# Nanobody design against bacterial L-ectoine synthase

Target, L-ectoine synthase: MSVDRIAWSRVEDVPTIELKPGIEYSHRLITQEGQGSSFSFHITSIAAGFEHEARGDGEHESVLYCLHGGSTQTLPDGTVHEFRPGDAVYLPREHEYHHAVGPAGLVMAVSCTPSR

Starting nanobody: QVQLVESGGALVQPGGSLRLSCAASGFSISTYAMRWYRQAPGKEREWVAAISSRTGGTTYEDSVKGRFTISRDDARNTVYLQMNSLKPEDTAVYYCAAFKERPPFPGIVVLRPDHWGQGTQVTVSS

Predicted complex (target, then binder):
């Protein structure tokens, strides 16, 4: 039985998850395991010049918010969107895009539900 | 003087193997993630492989996975790329790069390389 409570988290105190070692890191500030939350919140850092195909898992929807650097997101129809500091992106449970991280790297906040 | 120097690039037959080395001087790689990039003629520089200083974990670009192995020897201040089953499309200048791993706050981890090498040419020719 969990009890809802206010919880505080500092990035230097949380686990770093190496999603792609040497390339992509997640600092998991709020999680189901840590706080019992229905949403998770983490800071993701991605190496400059990294490119990959991003794809939804059918389970989680997410919001991304760019804190530093930037990237481009190219949809399957070829449409290109820039992701710059201050921009937000909503990712539904099913999605697909080519993600190209710019020369300054990318640091973003990510919230998703259900929590990770 | 901070420097990364790649070596081991050569002309090789398809199916052959090469081992690239990247020697660092002027700094210790022990707290740096190390990456290999390559640039083929007429193409943008692309990442190939990375190795974390935190866990020693590795990440590979899909087209090289299973054929290339990145490793580090912190005592020798050197990073390696073992390349097996080489194909003509692996022809490129290969670059070593280092970036300091640190927490995102108060200084955000900027995964932009702090240091680049000069490159070594790998040519896979039929």
């Amino acid at each position: 039985m969990s009890v809802d409570r206010i919880a505080w988290s500092r990035v230097e105190d949380v686990p770093t998850i190496e999603l792609k070692p040497g390339i992509e890191y997640s600092h998991r500030l709020i999680t189901q395991e840590g706080q019992g939350s229905s949403f998770s919140f983490h800071i993701t850092s991605i190496a400059a010049g990294f490119e990959h195909e991003a794809r939804g898992d059918g389970e989680h929807e997410s919001v991304l918010y760019c804190l530093h650097g930037g990237s481009t997101q190219t949809l399957p129809d070829g449409t290109v969107h820039e992701f710059r500091p201050g921009d937000a992106v909503y990712l539904p449970r099913e999605h697909e895009y080519h993600h190209a991280v710019g020369p300054a790297g990318l640091v973003m906040a990510v919230s998703c539900t259900p929590s990770r | 003087q901070v420097q990364l120097v790649e070596s081991g690039g050569a002309l090789v037959q398809p199916g052959g193997s090469l081992r690239l080395s990247c020697a660092a001087s002027g700094f210790s790689i022990s707290t740096y993630a190390m990456r290999w990039y390559r640039q083929a003629p007429g193409k943008e520089r692309e990442w190939v492989a990375a190795i974390s200083s935190r866990t020693g974990g590795t990440t590979y670009e899909d087209s090289v996975k299973g054929r290339f192995t990145i490793s580090r020897d912190d005592a020798r201040n050197t990073v390696y790329l073992q390349m097996n089953s080489l194909k003509p499309e692996d022809t490129a200048v290969y670059y070593c790069a280092a970036f300091k791993e640190r927490p995102p706050f108060p200084g955000i981890v900027v995964l932009r390389p702090d240091h680049w090498g000069q490159g070594t040419q790998v040519t896979v020719s039929s």

Every statement about binding here, like every structure, comes from prediction rather than measurement.

## CDR2, CDR1 and the CDR3 loop

The first variant changes Thr55 to Ser in the binder's CDR2 (residues are numbered sequentially along each chain). Thr55 hydrogen-bonds to target Glu18 and rests against it. For this substitution, predicted binding is steady, and the starting design stays. Serine gives up the packing but keeps the hydrogen bond, which suggests that the hydroxyl matters more than the methyl group.

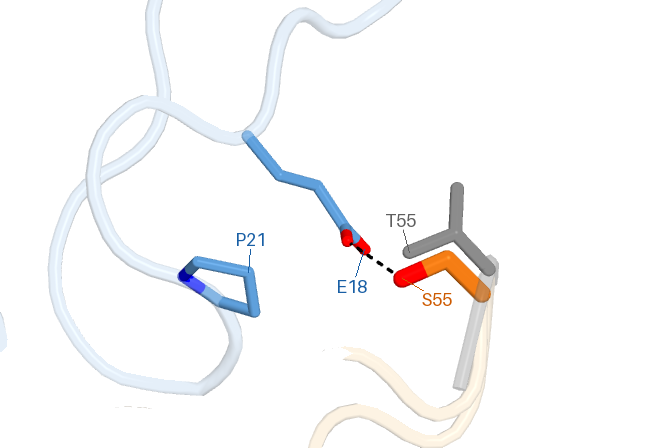
Thr55 to Ser beside target Glu18 and Pro21, with the old side chain gray, the new one orange and target residues blue. Only one of the repeated predictions is pictured each time, with dashes for its possible hydrogen bonds; a bond that most other predictions lack is treated as absent in the text.

The next variant pairs Thr55 to His, at the same Glu18 contact, with Val110 to Leu in CDR3, where valine lies against target His68. The pair yields a looser predicted binder and is dropped. The model cannot place this variant reliably. Both new side chains are larger, so crowding is plausible, but neither can be singled out.

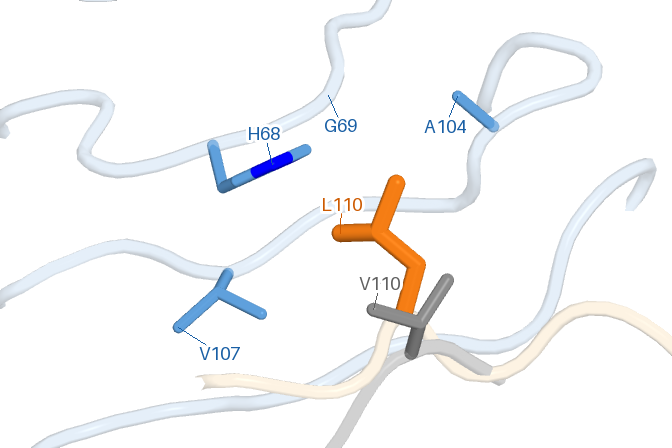
Val110 to Leu near target His68, Gly69, Ala104 and Val107.

Arg35 to Lys in CDR1 comes with Val109 to Glu in CDR3. Arg35 hydrogen-bonds to the backbone of target Gly22 and touches Ala47, while Val109 only grazes target Ser45 and Val107. Predicted binding worsens, so the starting design is retained. There is no dependable pose to inspect. Lysine may fail to reproduce arginine's contacts, or glutamate may bring a charge too close to a nonpolar surface.

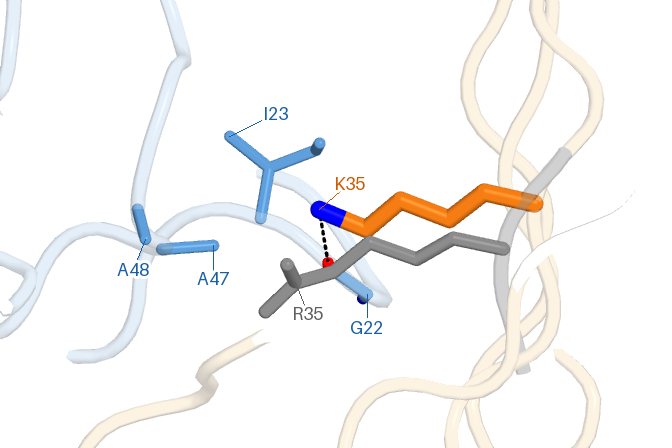
Arg35 to Lys near target Gly22, Ile23, Ala47 and Ala48.

Phe105 to Leu replaces a CDR3 ring that sits against Val11, in a target helix. For this substitution, predicted binding is higher, and the variant becomes the best design so far. Leu105 meets target Glu12 instead. Elsewhere, binder Thr59 and Ile108 lose their packing against target Lys20 and Val107 respectively, and binder Leu111 loses its backbone hydrogen bond with target Ala48. The contacts do not explain the gain.

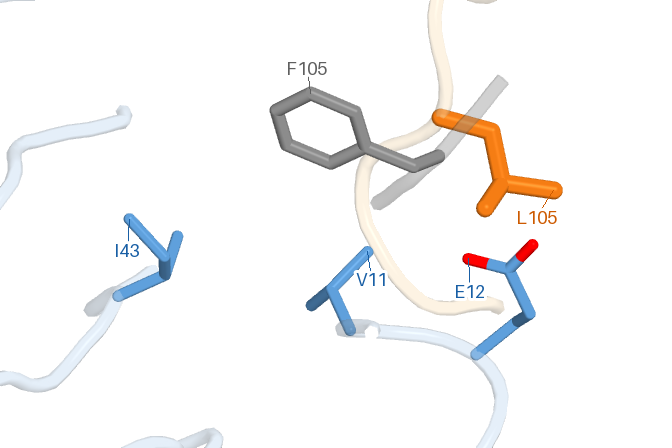
Phe105 to Leu near target Val11, Glu12 and Ile43.

## CDR2 and the target stretch from Glu18 to Tyr25

With Leu105 carried forward, Ser52 to Val and Thr59 to Asp are made together in CDR2. Ser52 hydrogen-bonds to target Glu18 and touches Pro21; Thr59 hydrogen-bonds to the backbone of that proline and leans on target Ile23. The pair yields a far looser predicted binder, with no trustworthy pose, and is discarded. Each substitution removes a hydroxyl, and neither valine nor a charged aspartate can replace it as a side-chain hydrogen-bond donor, which may account for the loss.

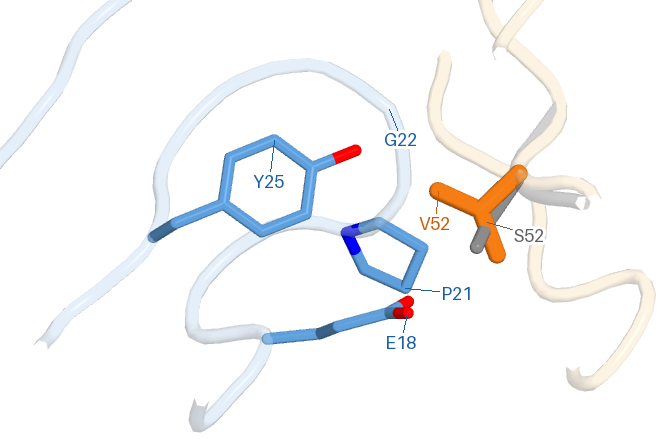
Ser52 to Val, laid onto the earlier design's pose, near target Glu18, Pro21, Gly22 and Tyr25.

Another variant combines Thr59 to Asp, at the same Pro21 and Ile23 contacts, with Glu101 to Asp in CDR3. Glu101 touches and hydrogen-bonds to target Tyr25, close to the like charge of target Glu18. Computed binding worsens sharply, and the pair is not kept. Again the placement is uncertain. Asp59 is common to this variant and the previous one, making it the natural suspect, although it is not tested alone.

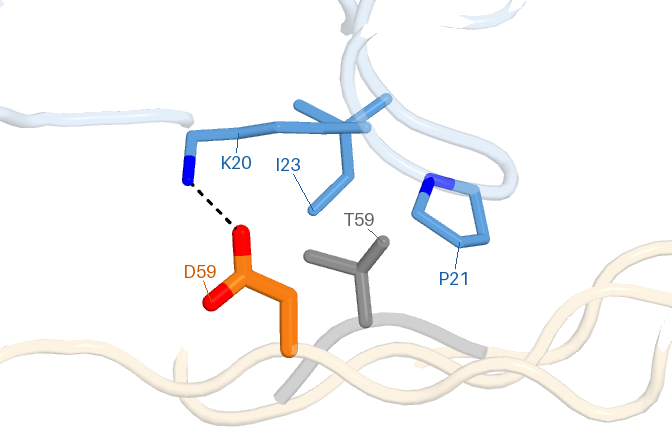
Thr59 to Asp near target Lys20, Pro21 and Ile23.

## CDR3 and the Glu18 contact

Pro103 to Arg and Arg112 to Thr both alter the binder's CDR3. The proline only brushes target His27, and the arginine lies against target Ala104. For this pair, predicted binding is far higher, and both substitutions join Leu105 in the best design so far.

Arg103 finds no lasting partner, while Thr112 touches target Ala48 as well as Ala104. The pose shifts, bringing binder Thr59, Pro104 and Leu105 against target Lys20, His68 and Leu67 respectively. Binder Arg35 and Arg54 lose their packing with target Ala47 and Thr16, and framework Tyr37 loses its hydrogen bond to target Ala48. The gain may come from this reseating, and cannot be assigned to either substitution alone.

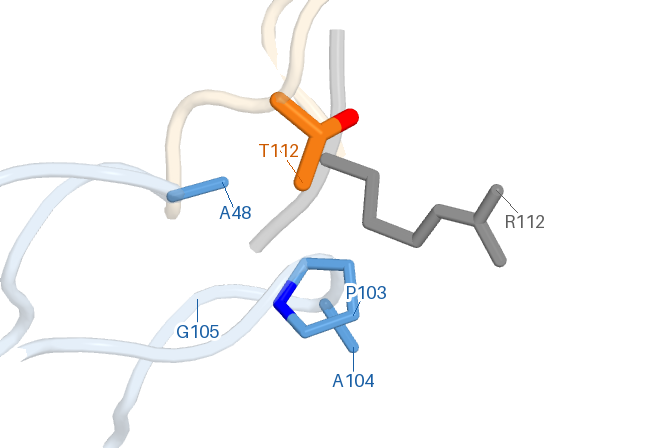
Arg112 to Thr near target Ala48, Pro103, Ala104 and Gly105.

On this background, Thr55 to Ser is combined with Arg102 to Glu. Thr55 still touches and hydrogen-bonds to target Glu18, whereas Arg102 in CDR3 has no consistent target contact. The pair yields a binder predicted to be about equivalent to the best design so far, and is not adopted. Ser55 keeps the hydrogen bond, and Glu102 is as unengaged as the arginine, probably why reversing the charge is tolerated.

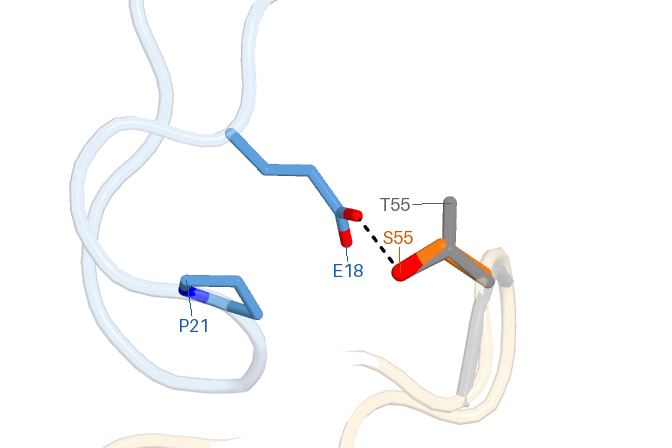
Thr55 to Ser beside target Glu18 and Pro21.

Val110 to Phe enlarges a CDR3 side chain that now sits against target Ser45 and Gly105. Modelled binding worsens greatly, and valine stays. The ring reaches target His68, Gly105, Leu106 and Val107, but its neighbours lose ground. Binder Leu111 loses the backbone hydrogen bond with target Ala48, present again in the best design so far, and Thr112 leaves target Ala48 and Ala104. The extra bulk probably levers this stretch of CDR3 away from the target.

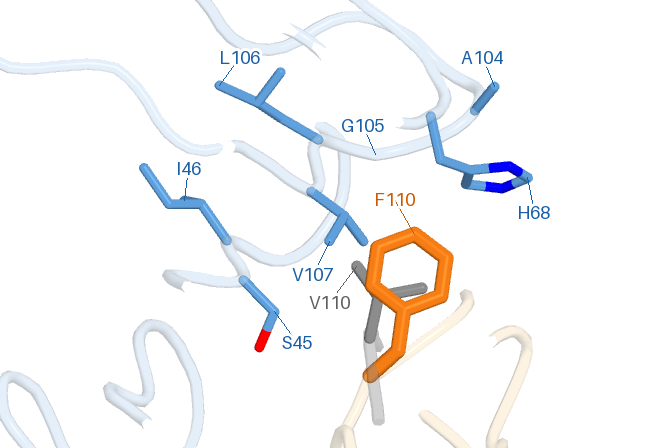
Val110 to Phe among target Ser45, His68, Gly105, Leu106 and Val107.

Pro104 to Ser replaces the CDR3 proline resting on target His68. For this substitution, predicted binding is far lower, so proline is retained. Serine makes no stable contact, and binder Trp47, Leu105 and Ile108 come away from target Ile23, Leu67 and Val107 respectively. A new salt bridge from binder Arg54 to target Glu18 does not make up the difference. Proline likely supplies both a nonpolar surface and the stiffness that positions the loop.

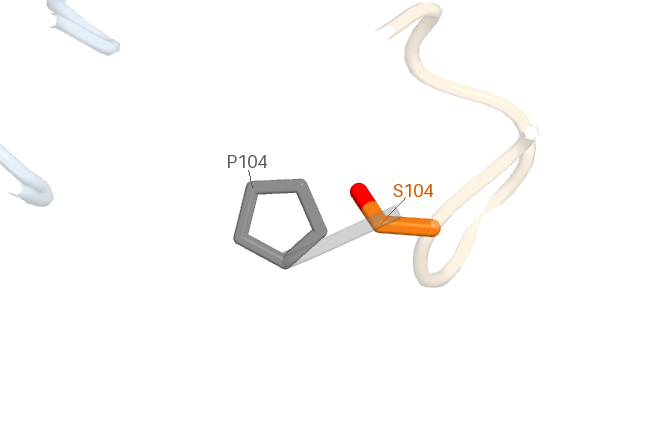
Pro104 to Ser, with the old binder laid onto the new pose and no target residue near enough to draw.

Phe99 to Met is next paired with Val110 to Phe. Phe99, also in CDR3, touches target Ala47, and Val110 touches target Ser45 and Gly105. The pair yields a much looser predicted binder and is set aside. Met99 holds no steady contact, and the same losses appear at binder Leu111 and Thr112 as with Phe110 alone. That substitution is enough to explain a large drop, so the effect of methionine remains unclear.

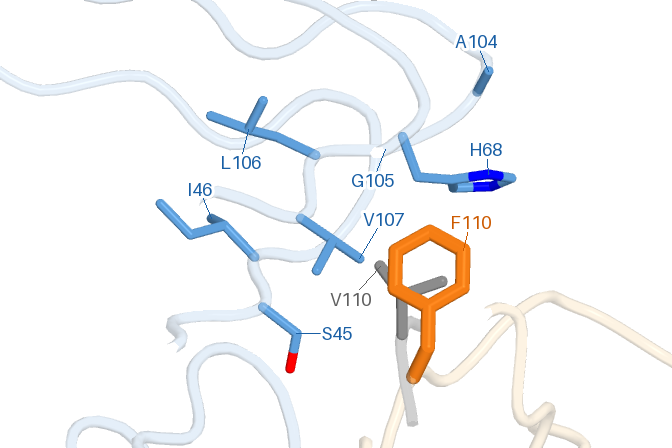
Val110 to Phe among target Ser45, Ile46, His68 and Ala104 through Val107.

Thr55 to Ile puts a purely nonpolar branched side chain where threonine touches and hydrogen-bonds to target Glu18. Predicted binding worsens, and the substitution is not carried forward. Ile55 makes no persistent contact with the target. Since serine is tolerated and the histidine-containing variant fares worse, the position appears to suit a small hydroxyl that can donate to the carboxylate.

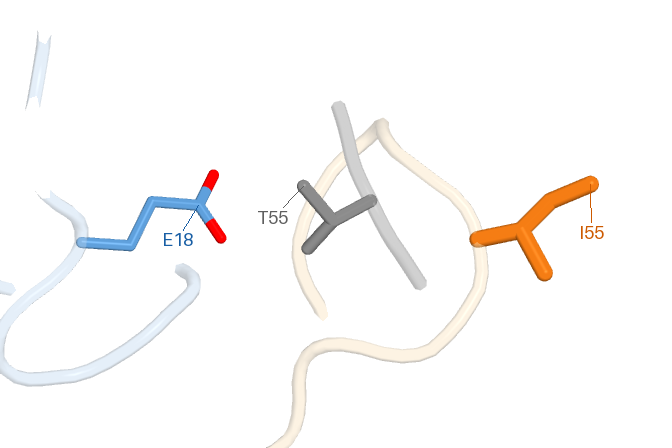
Thr55 to Ile beside target Glu18.

## The surface around target Pro21, Gly22 and Ala47

Leu111 to Phe alters a CDR3 residue nestled against target Gly22, Tyr25 and Ala47, with its backbone hydrogen-bonded to that of Ala48. For this substitution, computed binding is lower, and leucine stays. Phenylalanine preserves the backbone bond and the Tyr25 contact but loses Gly22 and Ala47. A flat ring seems to fit this spot less well than a branched side chain.

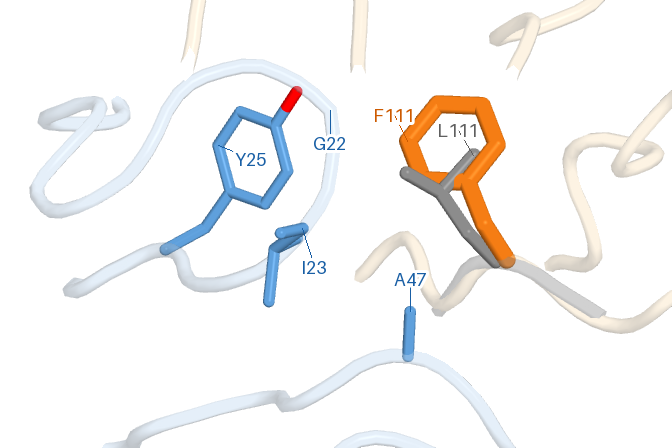
Leu111 to Phe near target Gly22, Ile23, Tyr25 and Ala47.

Leu111 to Met offers an unbranched chain to the same target residues. It yields a far looser predicted binder and is dropped. Methionine keeps Tyr25, Ala47 and the backbone bond, but loses Gly22. Both replacements miss that glycine, pointing to leucine's shape as important, though the contacts do not explain why methionine costs more.

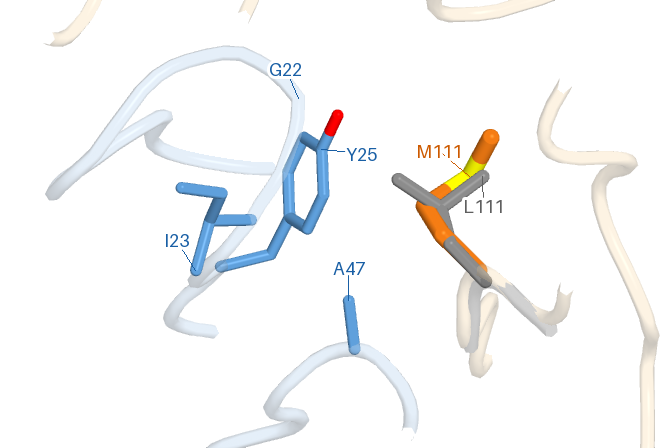
Leu111 to Met near target Gly22, Ile23, Tyr25 and Ala47.

Gly57 to Tyr adds a large ring in CDR2, where glycine makes only glancing contact with target Pro21. Predicted binding worsens severely, and glycine is kept. No reliable pose emerges, so any reason is tentative: the ring may crowd the target's Pro21 loop, or CDR2 may need a backbone conformation that glycine adopts most easily.

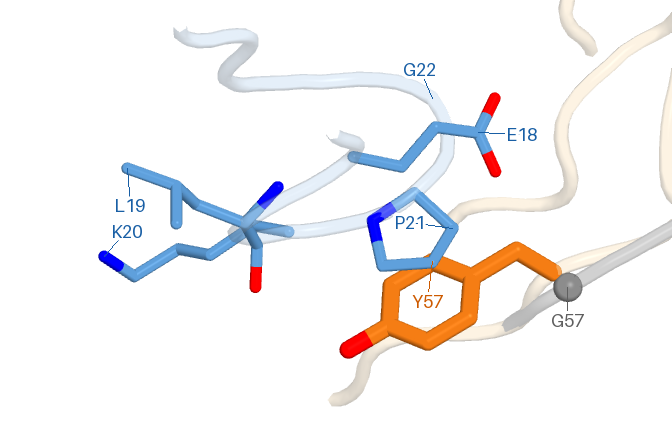
Gly57 to Tyr, laid onto the earlier design's pose, near target Glu18 through Gly22.

Arg35 to Val is combined with Thr55 to Ser. In the current pose, Arg35 only skims target Gly22, Ile23 and Ala47 through Phe50, while Thr55 touches and hydrogen-bonds to target Glu18. For this pair, predicted binding is higher, and both substitutions are kept.

Val35 has no regular target contact, and Ser55 retains the hydrogen bond. Binder Tyr37 regains its bond to the backbone of target Ala48, Phe99 also meets Ala48, and Arg54 settles against target Glu18. Because Ser55 makes little difference in earlier variants, Val35 is the likelier cause, though it is not tested alone. Removing a long, charged side chain, which lysine would not do, may let its neighbours approach more closely.

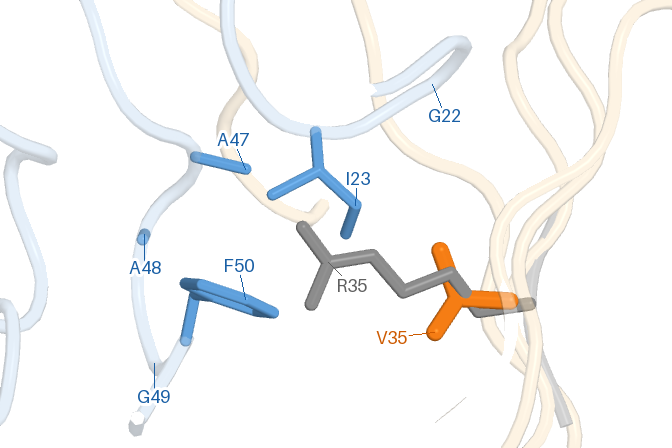
Arg35 to Val near target Gly22, Ile23 and Ala47 through Phe50.

## The whole interface

The best design overall carries Arg35 to Val, Thr55 to Ser, Pro103 to Arg, Phe105 to Leu and Arg112 to Thr. It is predicted to bind far better than the starting nanobody, with moderate confidence in the modelled interface.

Final nanobody: QVQLVESGGALVQPGGSLRLSCAASGFSISTYAMVWYRQAPGKEREWVAAISSRSGGTTYEDSVKGRFTISRDDARNTVYLQMNSLKPEDTAVYYCAAFKERRPLPGIVVLTPDHWGQGTQVTVSS

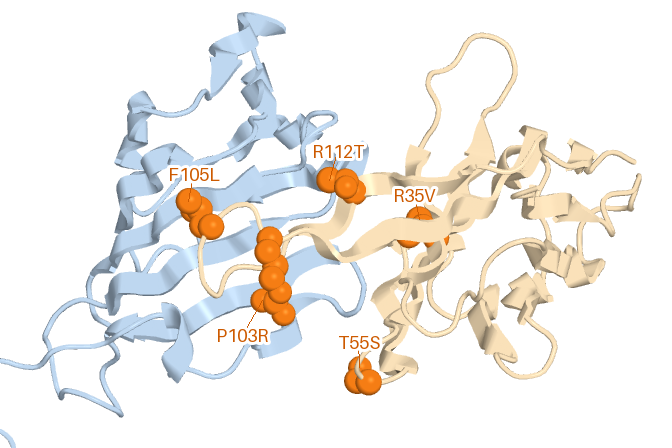
The final complex, with the target pale blue, the binder pale orange and side chains that differ from the start as orange spheres.

In CDR2, the predictions favor small hydroxyl side chains: serine at 52 and serine or threonine at 55 for target Glu18, and threonine at 59 for the backbone of target Pro21, with glycine left at 57.

In CDR3, they favor nonpolar side chains of closely matched shape. Pro104 and Leu105 cover target His68 and Leu67, a compact Val110 fits against target Ser45, Gly105 and Val107, and Leu111 spans target Gly22, Tyr25 and Ala47 while its backbone bonds to Ala48. Ile108 and framework Tyr37 and Trp47 also contact the target, but are never varied. Shorter side chains at binder positions 35 and 112 are favored over arginine, each as part of a pair.

The predictions disfavor a ring at binder position 57 or 110, isoleucine at 55, serine at 104, phenylalanine or methionine at 111, and probably aspartate at 59. Extra contacts from a bigger side chain appear to be a poor trade when they pull CDR3 away from target Ala48.